Engineer: Which surface of the target, a DUF6123 family protein from Bacillaceae, does this nanobody cover?
The target sequence is MHIDSTGNYIEFLSSKGIHLTENHIAFIYFGKKYTDSEEEVVNVAIETTLKVQVKFEGSYYIALLEAMKQAGVENYFEAKRFVQKNRIVPKTLHREKQPQNSI
The starting nanobody is QVQLQESGGGLVQSGGSLRLSCAASRNSSTPTEMGWYRQAPGNQRELVASIKFLGAANYVDSVKGRFTISRDIAENTVYLQMNSLNPEDTAVYYCKGRAWRGPTKVDYWGKGTQVTVSS

Backbone model:
């Protein structure tokens, strides 16, 4: 149902037109090692960062990884539940709706 | 890089309240932790309160129950609600953010805002 390897997930993003730089990829694996996080959890952190920041931003990514590690998140479904529980909302949602009721 | 700007300091009578704000500039990296420190004349800068990326707050004992730290991650802003102020709270209050710059965790400081509590 989901991509469980970080390498395969990065390739999947590339196939969708999302091309992470070598520096981004190096930082992804640094953050994984630093937090001792499972690849499925890393993938959710990458996905969430891209949705919320509309770009890869390393400090957000590792902050989210640290928060999930502190909460004991160990797999894909726990990571998605953590994101949902904390009401992490993609940035693009509130930018698409503009009021039309000005005079 | 993180650029921090404090506001909300001033003069208040004992028993009063103030709300401090600290905004990180739009181009700042997202801090993994933000907090407030204070320094009275002749003293070392001390922690007042800190807050992690998603919610856990920590307070020094002397402010527990009186001060509340909160954070708006989307606006890159941290707040300190200070109630029941007394003269011992008089200090310059500094905002601190901790963020990654590559593989290095770096601390960033604001310029400070004066809080003065009169008798």
């Amino acid at each position: 149902m989901h991509i469980d390897s970080t390498g395969n997930y990065i390739e999947f993003l590339s196939s969708k037109g999302i091309h992470l730089t070598e520096n981004h990829i190096a930082f992804i694996y640094f953050g994984k090692k630093y937090t001792d996080s499972e690849e499925e959890v890393v993938n959710v952190a990458i996905e969430t960062t891209l949705k919320v920041q509309v770009k890869f931003e390393g400090s957000y990514y590792i902050a989210l990884l640290e928060a999930m590690k502190q909460a004991g998140v160990e797999n894909y479904f726990e990571a998605k539940r953590f994101v949902q529980k904390n009401r992490i909302v993609p940035k693009t949602l509130h930018r698409e709706k503009q009021p039309q009721n000005s005079i | 890089q993180v650029q921090l700007q404090e506001s909300g300091g001033g003069l208040v009578q004992s028993g009063g309240s103030l709300r401090l704000s600290c905004a990180a500039s739009r181009n700042s990296s997202t801090p993994t932790e933000m907090g407030w420190y204070r320094q009275a004349p002749g003293n070392q800068r001390e922690l007042v309160a800190s807050i992690k990326f998603l919610g856990a707050a920590n307070y020094v004992d002397s402010v527990k129950g009186r001060f509340t730290i909160s954070r708006d991650i989307a606006e890159n802003t941290v707040y300190l609600q200070m109630n029941s102020l007394n003269p011992e709270d008089t200090a310059v209050y500094y905002c601190k953010g901790r963020a990654w710059r590559g593989p290095t965790k770096v601390d960033y400081w604001g310029k400070g805002t004066q809080v003065t509590v009169s008798s």

Analyst: A mostly helical face, with aromatic and aliphatic side chains among polar ones. The nanobody's Thr30 and Thr32 in CDR1, Phe53 and Leu54 in CDR2, and Trp100, Pro103 and Lys105 in CDR3 meet it. Numbering is sequential along each chain. All structures and binding outcomes here are computed, with nothing measured.

Engineer: Summarise the binding consequence of threonine 30 to valine.

Analyst: Reduced binding is predicted. Thr30 hydrogen-bonds to the target's Glu57, bonds through its backbone to Ser59 and rests against Tyr60. Valine, similar in shape but without a hydroxyl, only touches Glu57 in a shifted pose. Threonine stays.

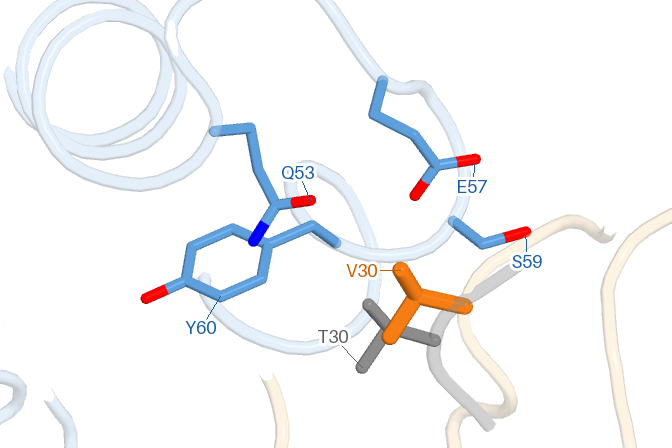
Threonine 30 to valine near the target's Glu57, Ser59 and Tyr60, with the old side chain gray, the new orange and target residues blue. The close-ups each come from a single predicted structure, whose polar contacts are dashed; the text counts only contacts that most of the models share.

Engineer: Does threonine 32 to serine weaken or strengthen binding?

Analyst: It strengthens predicted binding and is kept. Thr32 lies against the target's Ala63, while serine only grazes Ala63 and Glu66. The nanobody's Trp100 trades a backbone hydrogen bond with Ser59 for packing and a hydrogen bond with Glu66. Removing a methyl may let the loops settle differently.

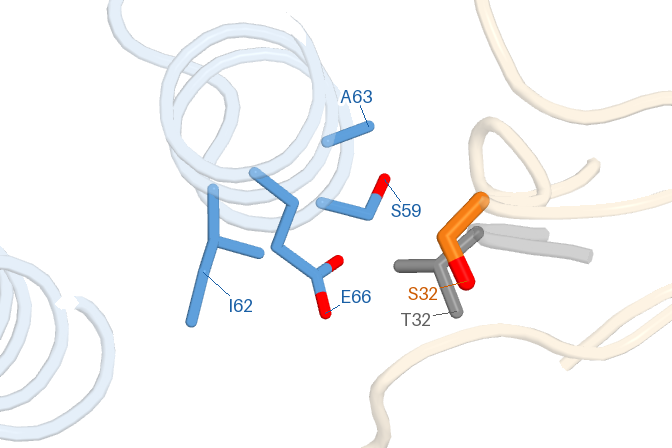
Threonine 32 to serine, with the target's Ala63 and Glu66.

Engineer: Should serine 32 to lysine bind worse than the best design so far?

Analyst: Yes, far worse, by prediction, and no reliable pose emerges. Although the target's Glu66 offers an opposite charge, lysine may be too long for this spot beside Ala63.

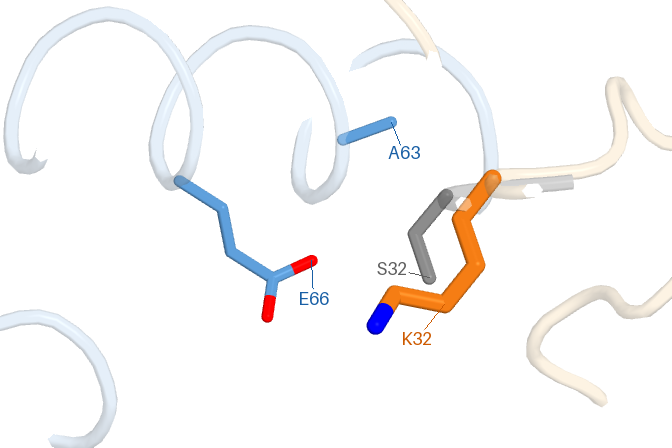
Serine 32 to lysine, with the target's Ala63 and Glu66.

Engineer: After serine 29 to alanine, how well does the nanobody bind?

Analyst: About as well as before, the model suggests. Both residues just brush the target's Glu57 and Ser59, so this CDR1 hydroxyl seems to add little. Serine stays.

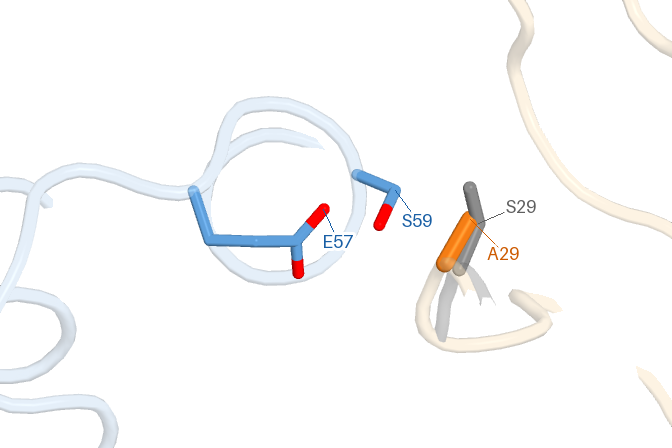
Serine 29 to alanine, with the target's Glu57 and Ser59.

Engineer: True or false: leucine 54 to arginine would boost affinity.

Analyst: False; predicted affinity goes down. Leucine nestles against the target's Ala67, Phe82, Asn86 and Ile88. Arginine meets Phe12 instead, in a different pose, perhaps because that largely nonpolar patch accommodates charge poorly.

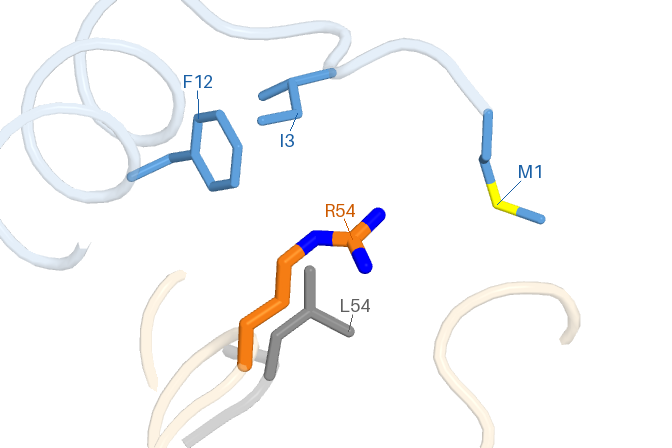
Leucine 54 to arginine near the target's Met1, Ile3 and Phe12, with the old binder laid onto the new pose.

Engineer: True or false: threonine 30 to leucine would outperform the best design so far.

Analyst: False, it is expected to underperform badly. No dependable pose replaces threonine's contacts with the target's Glu57, Ser59 and Tyr60. Leucine lacks the hydroxyl and branches farther from the backbone, and either could matter.

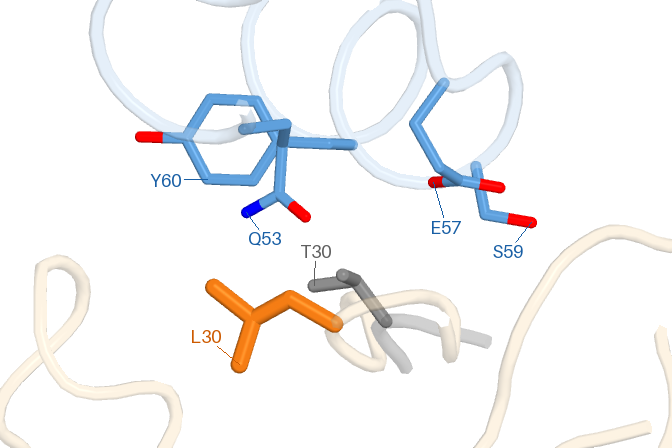
Threonine 30 to leucine, with the target's Glu57, Ser59 and Tyr60.

Engineer: What is the binding consequence of threonine 30 to alanine?

Analyst: Greatly reduced binding is predicted, again without a trustworthy pose. Alanine is small, so excess bulk cannot explain every loss here. Threonine's shape and hydroxyl probably both help.

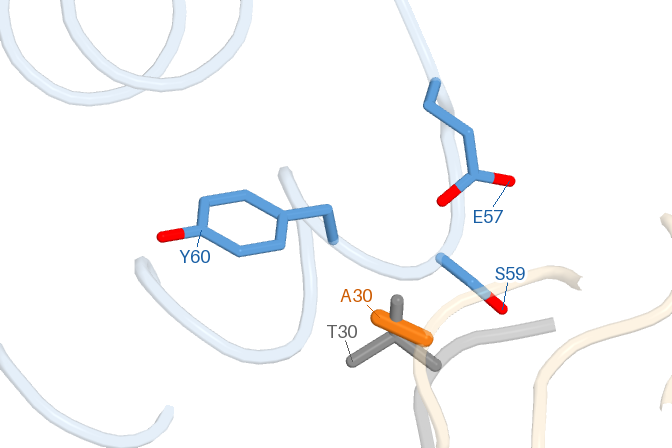
Threonine 30 to alanine, with the target's Glu57, Ser59 and Tyr60.

Engineer: Does threonine 30 to histidine, with phenylalanine 53 to tryptophan, weaken or strengthen binding?

Analyst: It sharply weakens predicted binding. Histidine keeps the backbone bond to the target's Ser59 and contact with Tyr60, but loses the Glu57 bond. Tryptophan retains phenylalanine's contacts with Tyr60, Ala63 and Leu64 and adds Ala67 and Ile88. That wider reach doesn't rescue the pair, and neither substitution can be blamed alone.

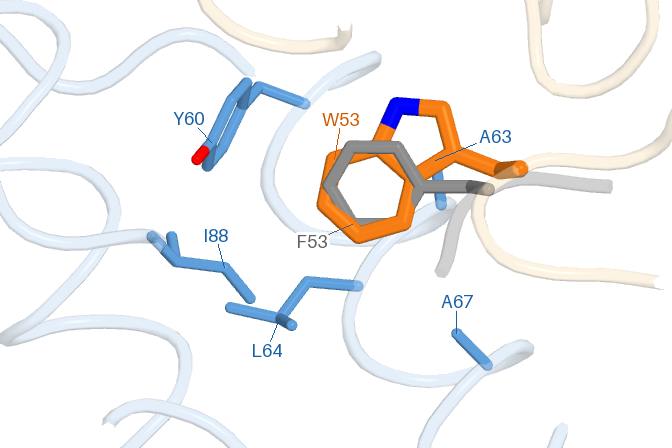
Phenylalanine 53 to tryptophan, with the target's Tyr60, Ala63, Leu64, Ala67 and Ile88.

Engineer: Should serine 32 to aspartate, with tryptophan 100 to threonine, bind worse than the best design so far?

Analyst: Yes, much worse in the prediction, which finds no convincing pose. Trp100 covers the target's Phe30, Tyr34 and Ile62 and bonds to Glu66, a span threonine is unlikely to match. Aspartate may also repel Glu66, but the effects cannot be separated.

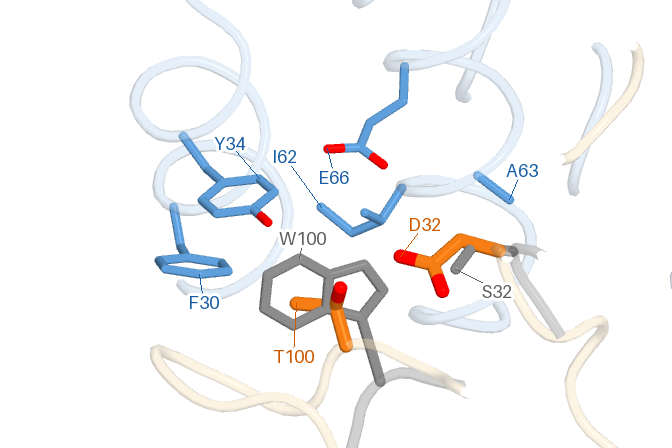
Tryptophan 100 to threonine and serine 32 to aspartate, with the target's Phe30, Tyr34, Ile62, Ala63 and Glu66.

Engineer: How well does it bind after lysine 52 to arginine?

Analyst: Better than before, by prediction, so arginine is carried forward. Both residues at this CDR2 position lean on the target's Gln70. Arginine's broad, flat tip may fit better, but the contacts don't explain the gain.

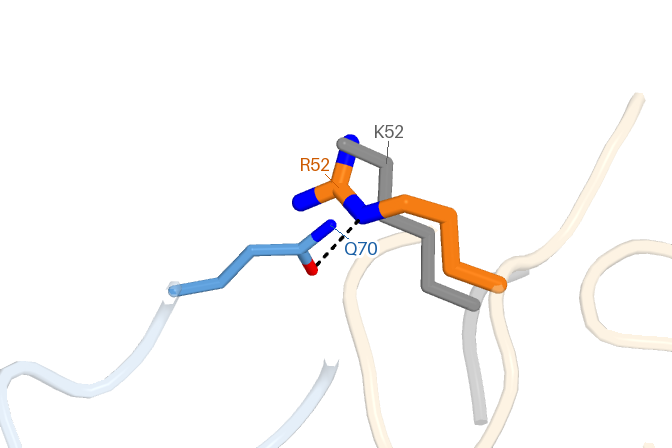
Lysine 52 to arginine, with the target's Gln70.

Engineer: True or false: with Arg52 in place, threonine 30 to valine would boost affinity.

Analyst: False; computed affinity falls. Valine preserves the backbone bond to the target's Ser59 and packing against Ser59 and Tyr60, but cannot supply the hydroxyl's bond to Glu57.

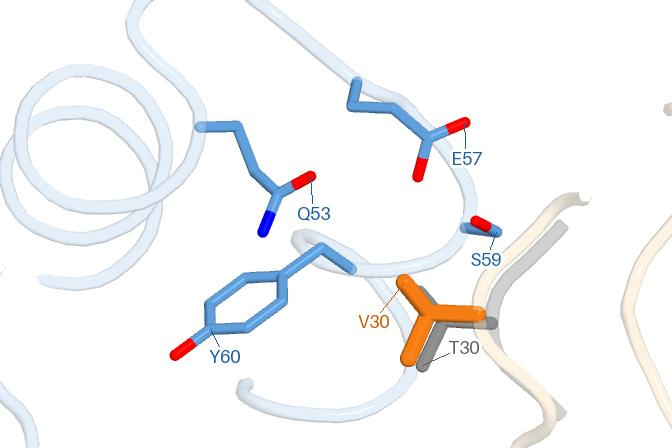
Threonine 30 to valine, with the target's Gln53, Glu57, Ser59 and Tyr60.

Engineer: True or false: serine 29 to threonine, with proline 31 to phenylalanine, would outperform the best design so far.

Analyst: True, it is predicted to, and both are kept. Thr29 only skims the target's Ser59, and neither residue at nanobody position 31 makes lasting contact. The pose shifts: the nanobody's Ser32 gains a hydrogen bond to Glu66, while Thr30 loses its bond to Glu57. CDR1 may be reshaped, though neither substitution earns the credit alone.

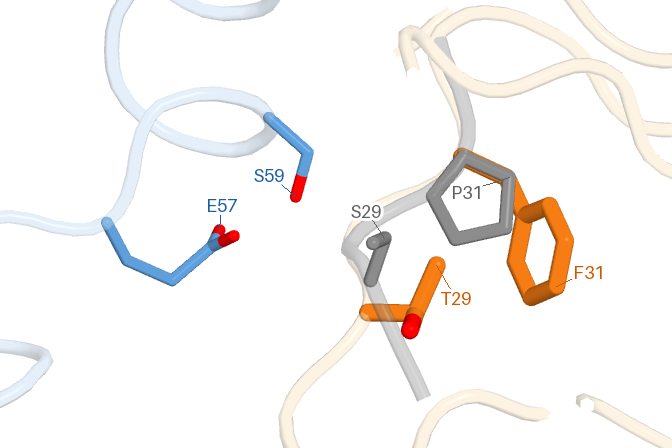
Serine 29 to threonine and proline 31 to phenylalanine, with the target's Glu57 and Ser59.

Engineer: Summarise what threonine 30 to isoleucine does to binding.

Analyst: Modelled binding is reduced. Isoleucine keeps threonine's contacts with the target's Ser59 and Tyr60, and in a shifted pose the nanobody's Ser28 bonds to Glu57. These contacts don't account for the decline.

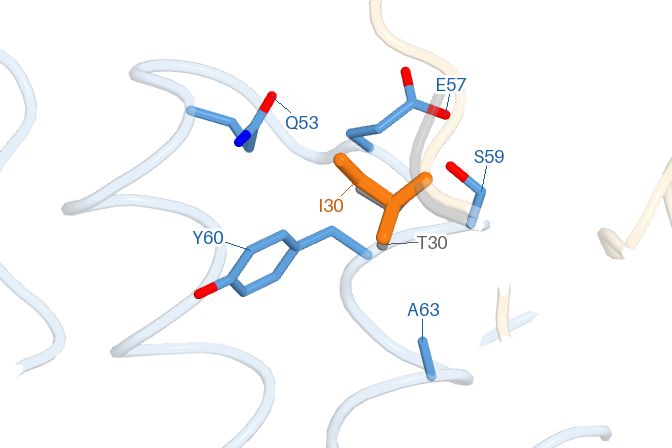
Threonine 30 to isoleucine, with the target's Glu57, Ser59 and Tyr60.

Engineer: Does leucine 54 to glutamate weaken or strengthen binding?

Analyst: It greatly weakens predicted binding and leaves the pose uncertain. Leucine sits against the target's Phe82 and Asn86. Both charges now fare poorly here, suggesting a preference for nonpolar side chains.

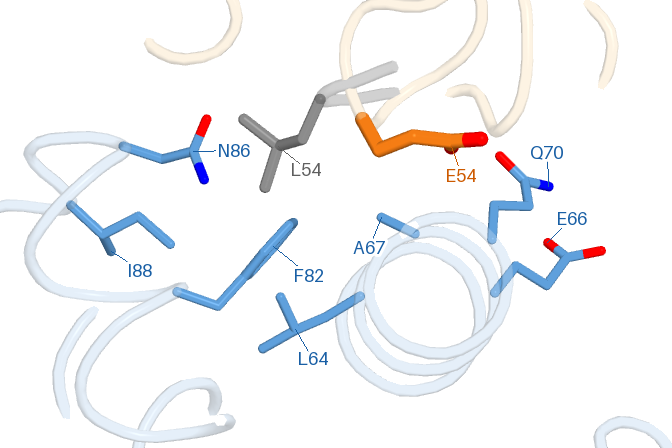
Leucine 54 to glutamate, laid onto the earlier design's pose, with the target's Phe82, Asn86 and Ile88.

Engineer: Should leucine 54 to phenylalanine bind worse than the best design so far?

Analyst: No, about the same is expected. The ring keeps the target's Phe82 and Asn86 and reaches Ile88. The nanobody's Thr29 gains a bond to Ser59 and Trp100 packs against Glu66, but Ser32 loses its Glu66 bond. A larger nonpolar residue seems tolerated, though leucine stays.

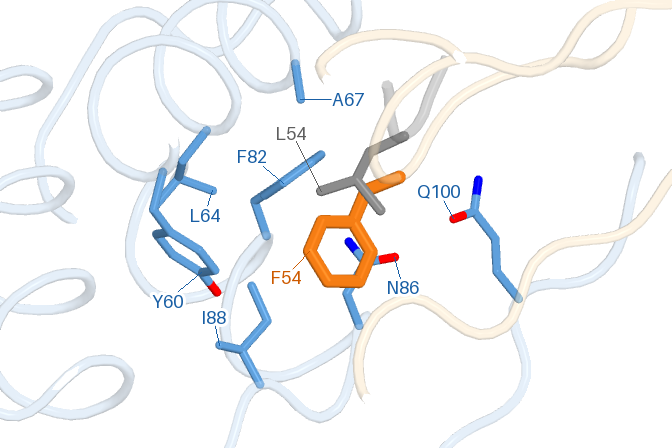
Leucine 54 to phenylalanine, with the target's Phe82, Asn86 and Ile88.

Engineer: After threonine 30 to leucine and tryptophan 100 to phenylalanine, how well does it bind?

Analyst: Far less well, the model predicts. Leucine retains the contacts with the target's Ser59 and Tyr60. Phenylalanine still covers Phe30, Tyr34 and Ile62 but lacks the ring NH to bond with Glu66. That may matter, but leucine alone does badly in an earlier design, so phenylalanine's share is unclear.

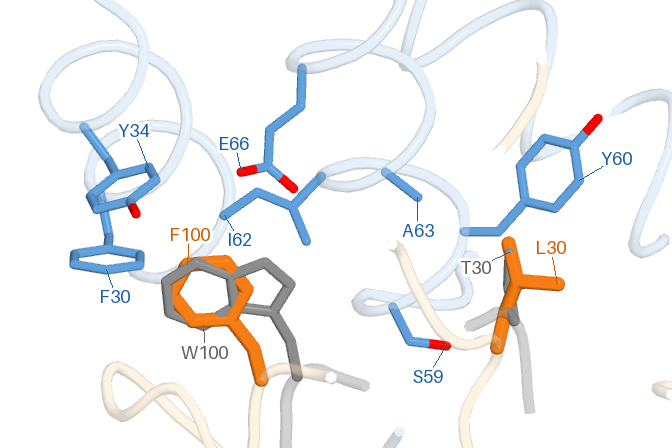
Tryptophan 100 to phenylalanine and threonine 30 to leucine, with the target's Phe30, Tyr34, Ser59, Tyr60, Ile62 and Glu66.

Engineer: True or false: with Thr29 and Phe31 in place, threonine 30 to valine would boost affinity.

Analyst: False; predicted affinity drops. Contacts with the target's Ser59 and Tyr60 persist, and the nanobody's Glu75 newly touches the target's Lys97. Threonine has no Glu57 bond to lose here, so that bond cannot fully explain its advantage.

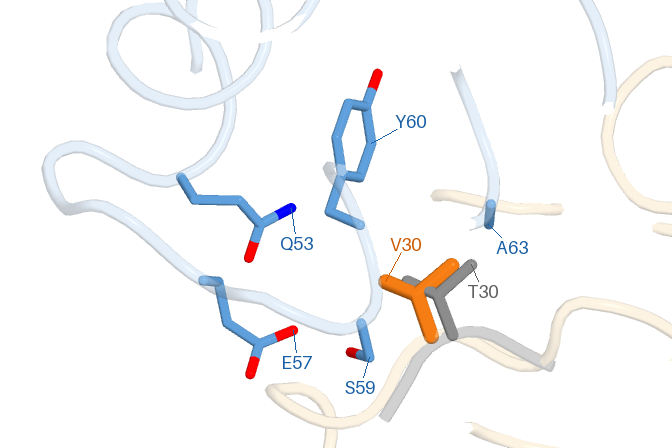
Threonine 30 to valine, with the target's Ser59, Tyr60 and Ala63.

Engineer: Which design comes out best overall?

Analyst: The one with Thr29, Phe31, Ser32 and Arg52. It is predicted to bind far better than the start, with a confidently modelled interface.
Its sequence is QVQLQESGGGLVQSGGSLRLSCAASRNSTTFSEMGWYRQAPGNQRELVASIRFLGAANYVDSVKGRFTISRDIAENTVYLQMNSLNPEDTAVYYCKGRAWRGPTKVDYWGKGTQVTVSS

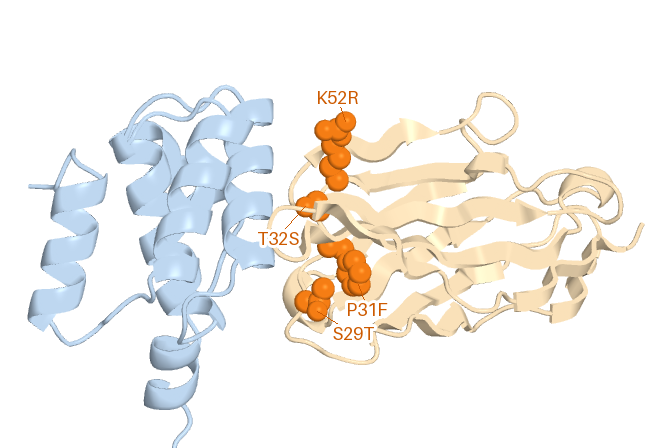
The final complex, with the target pale blue, the nanobody pale orange and side chains that differ from the start as orange spheres.

Engineer: What does this target want from a binder?

Analyst: The predictions favor nonpolar packing with polar partners for the target's Glu66. In CDR1, that means threonine at 30 against Ser59 and Tyr60, and a small serine at 32 bonding to Glu66. Thr29 and Phe31 are supported only as a pair.

In CDR2, they favor Arg52 against the target's Gln70, and leucine or phenylalanine at 54 against Phe82 and Asn86. The nanobody's Phe53 covers Tyr60, Ala63 and Leu64. In CDR3, Trp100 spans the target's Phe30, Tyr34 and Ile62 and bonds to Glu66, Pro103 rests on Phe30, and Lys105 forms a salt bridge with Glu66. Phe53 and Trp100 change only in pairs, and Pro103 and Lys105 never change, so their importance is inferred from contacts.

The predictions argue against replacing the nanobody's Thr30, putting lysine at 32 or placing a charge at 54.